Side-chain swaps in an antibody Fv against an SH3 domain-containing protein

The target was an SH3 domain-containing protein from Sphingomonadales, or possibly one domain of it. Its site combined loops, strands and a short helical stretch, offering many hydrophobic side chains and exposed backbone groups.

Target sequence: MTAPPQSFMLCGPTAKKAHATLPARGDLAHIGLAGIIFAPYYAIPMPHRARKGSTISVAADPEAAACGQLAASDVFDVLDIAGDWAWGGTPCGQTGYVPAALLEPLS

Starting Fv: VH: EVQLVESGGGLVQPGGSLRLSCAASEFTVDDYFMSWVRQAPGKGLEWVSVILPEGNTAYADSVKGRFTISRDSSKNTLYLQMNSLRAEDTAVYYCARLNFFVIIEYWGQGTLVTVSS VL: DIQMTQPPSPLFASVGDRVTITCRASQSISLLLAWYQQKPGKAPKLLIYKAFLLYSGVPSRFSGSGSETEFTLTISSLQPDDFATYYCQQEFSPPYTFGQGTKVEIK

All structures and binding outcomes described here were computed by a predictive model, not measured in a laboratory. H: and L: mark the binder's heavy and light chains, and residues without a prefix belong to the target. Numbering is sequential along each chain. Each candidate was made from the parent sequence, the best design up to that point.

L:F92G, in CDR-L3, yielded a binder predicted to grip the target about as firmly as the parent sequence. The phenylalanine had rested on Ile31, whereas glycine formed a backbone hydrogen bond with Gly32. One interaction may have offset the other, and the swap was not kept.

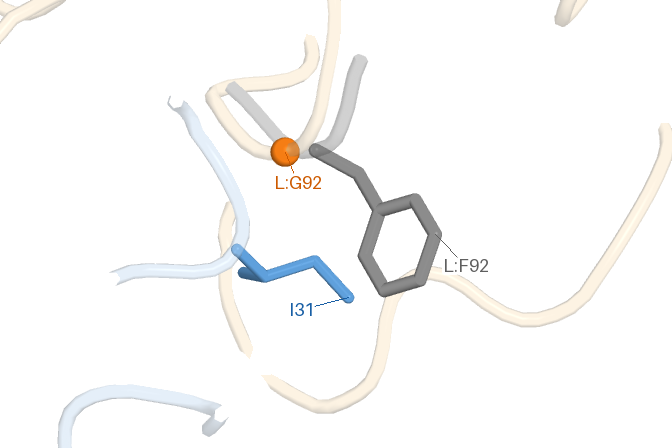
L:F92G beside Ile31, with the old side chain in gray, the new residue in orange and the target in blue. The close-ups each come from a single predicted structure, whose polar contacts are dashed; the text follows the consensus of the predictions, so the two can differ.

Given L:L54R, in CDR-L2, the candidate was expected to roughly equal the parent sequence in binding. Leucine had touched Gln6 and shared a backbone hydrogen bond with Phe8, while arginine only grazed Pro4 and Pro5. Those contacts apparently mattered little, and the parent stayed unchanged.

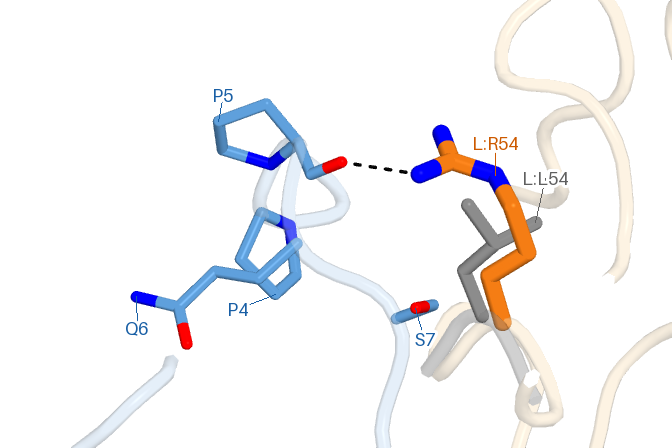
L:L54R near target residues Pro4, Pro5, Gln6 and Ser7.

The H:N99S candidate, altered in CDR-H3, was predicted to bind far more strongly than the parent sequence. Asparagine had hydrogen-bonded to the backbone of Pro91, whereas serine lay against Leu10. Next door, H:Phe100 left Pro23 and Gly93 for Leu10, Val75 and Asp77. The smaller side chain may have let the loop settle more favorably around Leu10. This candidate became the parent sequence.

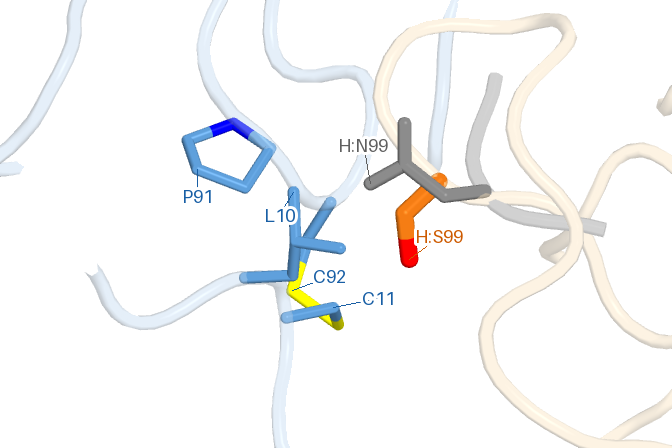
H:N99S among target residues Leu10, Cys11, Pro91 and Cys92.

H:D30Y with H:D31G, both in CDR-H1, yielded a binder modelled to hold the target less firmly than the parent sequence. H:Asp30 had only brushed His19, and tyrosine found no lasting partner. Glycine preserved the backbone hydrogen bond to Ala20 but lost the packing and hydrogen bond of H:Asp31 with His19. H:Phe100 also returned to Pro23 and Gly93. Neither swap could be blamed separately, and both were dropped.

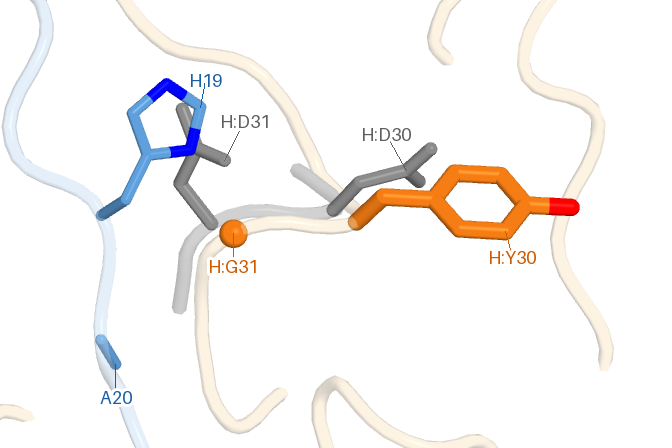
H:D30Y and H:D31G near target residues His19 and Ala20.

Given H:F100S, in CDR-H3, the candidate was expected to fall short of the parent sequence in binding. Serine retained the backbone hydrogen bond and packing with Pro91 but gave up Leu10, Val75, Asp77 and Thr90. Farther away, H:Asp31 and H:Pro53 lost contacts with Ala20, so the cost may have extended beyond the missing ring. The candidate was set aside.

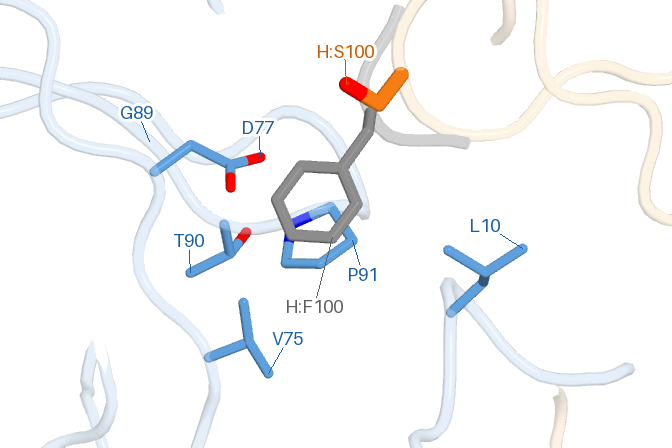
H:F100S with target residues Leu10, Val75, Asp77, Thr90 and Pro91.

The candidate carrying framework swap L:Y49R and CDR-L2 swap L:S56N was predicted to bind less strongly than the parent sequence. Tyrosine had packed against Phe8 and Leu10 and hydrogen-bonded to the Met9 backbone, while arginine formed a salt bridge with Asp77 and touched Pro91. Asparagine met Gln6 and Leu10, replacing serine's backbone bond to Phe8 and contact with Met9. The new contacts seemingly could not repay the loosened hold on this target loop, and neither swap was kept.

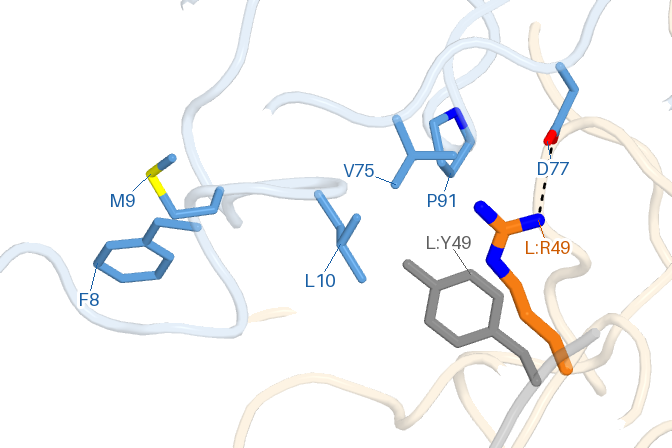
L:Y49R with target residues Phe8, Met9, Leu10, Asp77 and Pro91.

H:E54D in CDR-H2, together with H:F100S, yielded a binder predicted to grip more firmly than the parent sequence. Aspartate stayed against Leu22 without glutamate's hydrogen bond to its backbone, and H:Ser100 kept only the backbone bond to Pro91. H:Phe33 and H:Pro53 gained packing on Leu22, and H:Leu52 reached Ile37. Since H:F100S alone had fared worse, H:E54D made the difference in that background, perhaps because the shorter acid let CDR-H2 approach this hydrophobic patch. Both swaps entered the parent sequence.

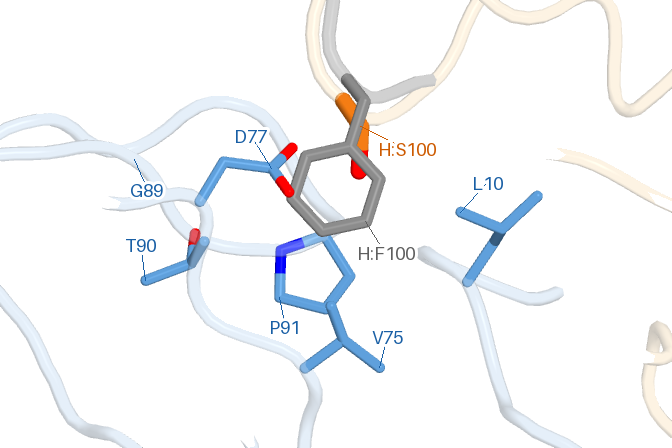
H:F100S, in the candidate also carrying H:E54D, with Leu10, Val75, Asp77, Thr90 and Pro91.

Given H:S99M, the candidate was expected to fall far short of the parent sequence in binding. Methionine lay against Cys92 instead of Leu10, and the binder shifted on the target, separating H:Tyr32 from Cys11 and H:Phe33 from Leu33. The longer side chain seemed hard to accommodate in this sequence, and serine stayed.

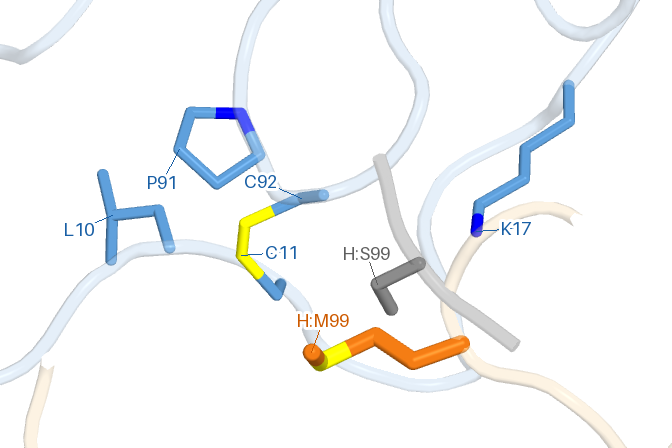
H:S99M among target residues Leu10, Cys11, Lys17, Pro91 and Cys92.

The H:E105A candidate, changed in CDR-H3, was computed to bind less strongly than the parent sequence. Glutamate had packed against Leu10 and Cys11 and hydrogen-bonded to the backbone of Cys11 and Gly12. Alanine made no stable contact, and the binder moved. A carboxylate can accept hydrogen bonds from backbone amides where a methyl group cannot, so an anchor had probably been removed. Glutamate was retained.

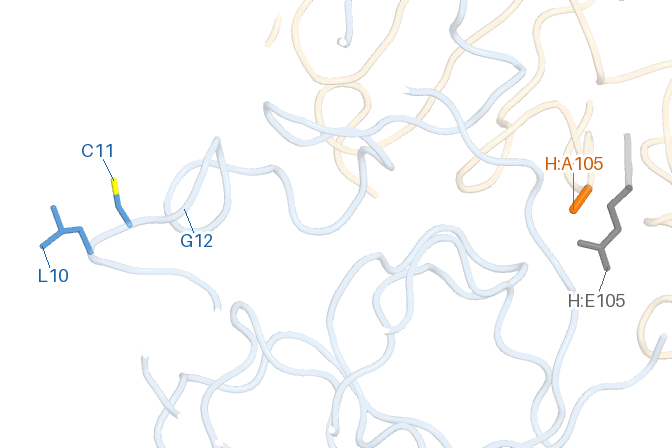
H:E105A beside target residues Leu10, Cys11 and Gly12.

H:I103V, also in CDR-H3, yielded a binder with about the same predicted grip as the parent sequence. Isoleucine had pressed against Leu10, which valine, one carbon smaller, scarcely reached. Other binder residues around Leu10 may have made that carbon dispensable. The swap was not carried forward.

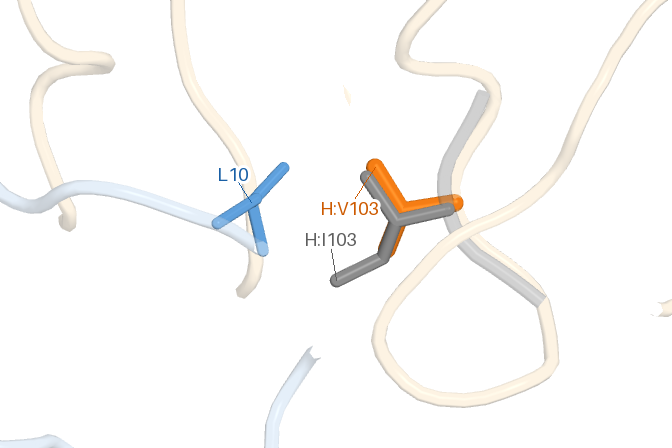
H:I103V beside target residue Leu10.

Given H:S99M and the CDR-L3 swap L:E91D, the candidate was expected to roughly match the parent sequence in binding. Methionine traded serine's contact with Leu10 for one with Pro91. L:Glu91 had lacked a steady partner, and aspartate merely skimmed Gly32. L:E91D thus appeared to offset the large penalty of methionine alone, although its contacts did not explain how. The parent was unchanged.

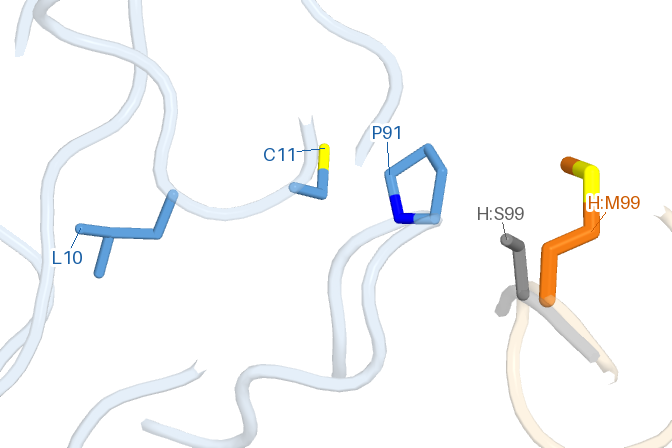
H:S99M, in the candidate also carrying L:E91D, with Leu10, Cys11 and Pro91.

The candidate combining H:A58M in CDR-H2 with H:S100Q was predicted to bind less strongly than the parent sequence. Methionine touched Ile36, as alanine had. Glutamine kept the backbone bond to Pro91, packed against that residue and hydrogen-bonded to Asp77. However, H:Phe101 lost Gly89 and Thr95, and H:Val102 lost His30. Disturbed packing along CDR-H3 may have outweighed the gains, though neither swap was tested alone. Both were discarded.

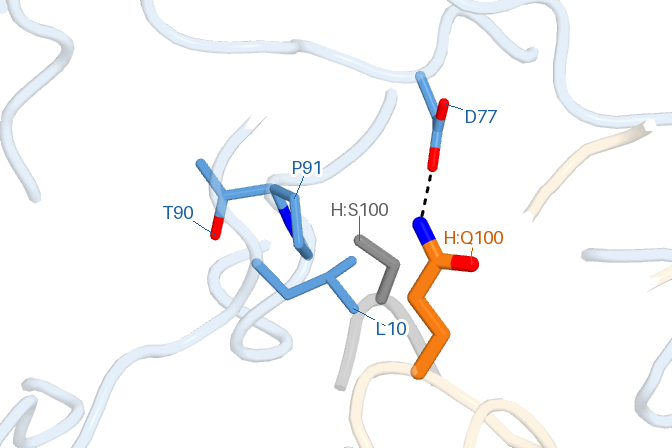
H:S100Q with target residues Leu10, Asp77, Thr90 and Pro91.

L:Y49P yielded a binder modelled to grip less firmly than the parent sequence. Proline, with neither an aromatic ring nor a hydroxyl, replaced none of tyrosine's contacts with Phe8, Met9 and Leu10. The binder repositioned, and H:Arg97 lost its hydrogen bond to Gly12. Like the earlier candidate with arginine here, this suggested that the framework tyrosine helped seat the target loop. Tyrosine stayed.

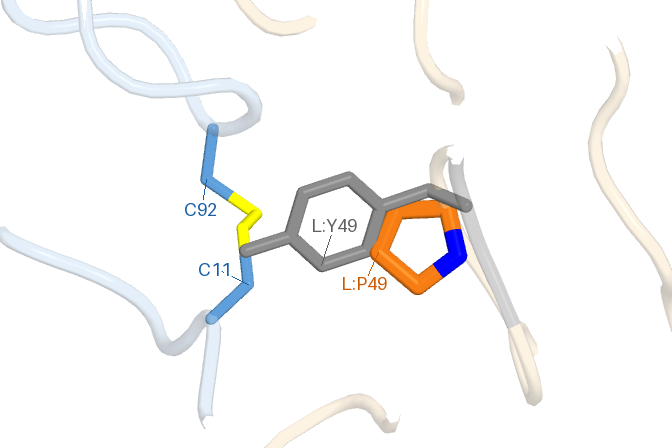
L:Y49P near Cys11 and Cys92, with the old binder laid onto the new pose.

Given H:R97V in CDR-H3 and L:L53F in CDR-L2, the candidate was expected to fall far below the parent sequence in binding. Valine touched Pro13 but could not reproduce arginine's hydrogen bond to the Gly12 backbone. Phenylalanine met Val75, whereas leucine had nestled among Phe8, Pro47 and Leu106. The backbone bond between H:Ser100 and Pro91 also disappeared. The lost polar anchor, the bulkier ring or both could have been responsible, and neither swap was kept.

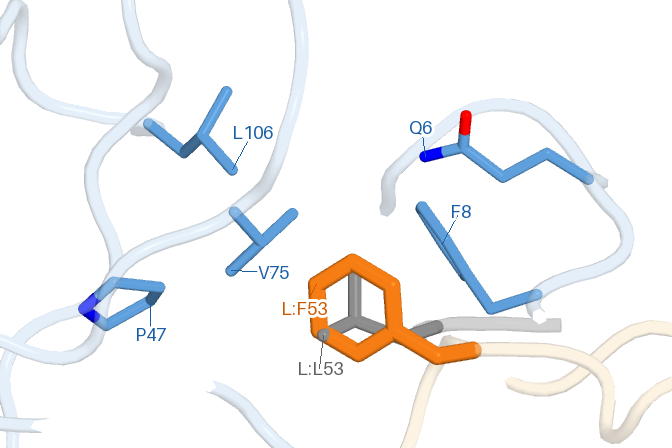
L:L53F with target residues Gln6, Phe8, Pro47, Val75 and Leu106.

The L:L32T candidate, altered in CDR-L1, was predicted to bind far less strongly than the parent sequence. Leucine had covered Ile44 and Pro45, while the shorter, more polar threonine hardly reached Pro45. H:Phe101 also lost Gly93 and Thr95, suggesting that this hydrophobic contact supported the fit of the heavy chain too. Leucine was retained.

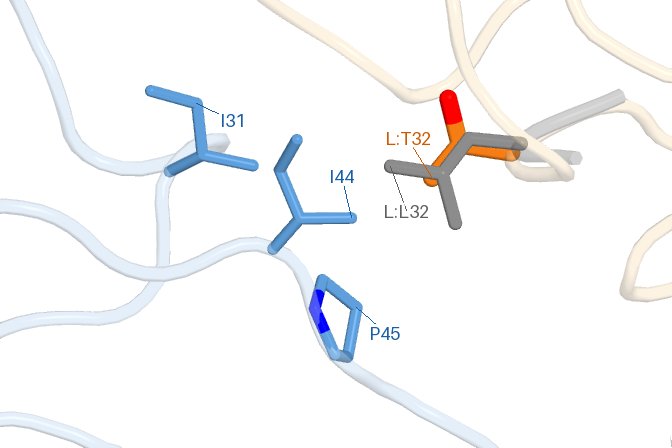
L:L32T beside target residues Ile31, Ile44 and Pro45.

The best design overall carried H:E54D, H:N99S and H:F100S. It was predicted to bind far better than the starting Fv, and its interface was modelled with confidence.

Final Fv: VH: EVQLVESGGGLVQPGGSLRLSCAASEFTVDDYFMSWVRQAPGKGLEWVSVILPDGNTAYADSVKGRFTISRDSSKNTLYLQMNSLRAEDTAVYYCARLSSFVIIEYWGQGTLVTVSS VL: DIQMTQPPSPLFASVGDRVTITCRASQSISLLLAWYQQKPGKAPKLLIYKAFLLYSGVPSRFSGSGSETEFTLTISSLQPDDFATYYCQQEFSPPYTFGQGTKVEIK

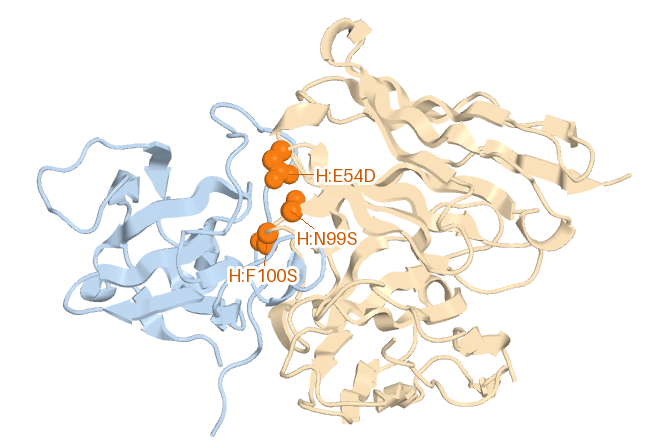
The final complex, with the target in pale blue, the binder in pale orange and the side chains changed from the start as orange spheres.

The predictions favored a binder that held the target loop from Phe8 to Pro13 through both packing and hydrogen bonds to its backbone. Tyrosine at L:49 and glutamate at H:105 served this role, possibly along with arginine at H:97. Hydrophobic cover was favored too, most clearly leucine at L:32 over Ile44 and Pro45, and less certainly leucine at L:53. In CDR-H3, the preference was for a small serine at H:99, and for serine at H:100 only when paired with aspartate at H:54, beside Leu22.

Little changed with the swaps tried at L:54, L:92 and H:103. The predictions argued against stripping the side chains that bonded to the Phe8 to Pro13 backbone, placing a short polar residue at L:32, or putting methionine at H:99 without a compensating swap. Candidates that gained a salt bridge or hydrogen bond to Asp77 while losing established packing were also disfavored.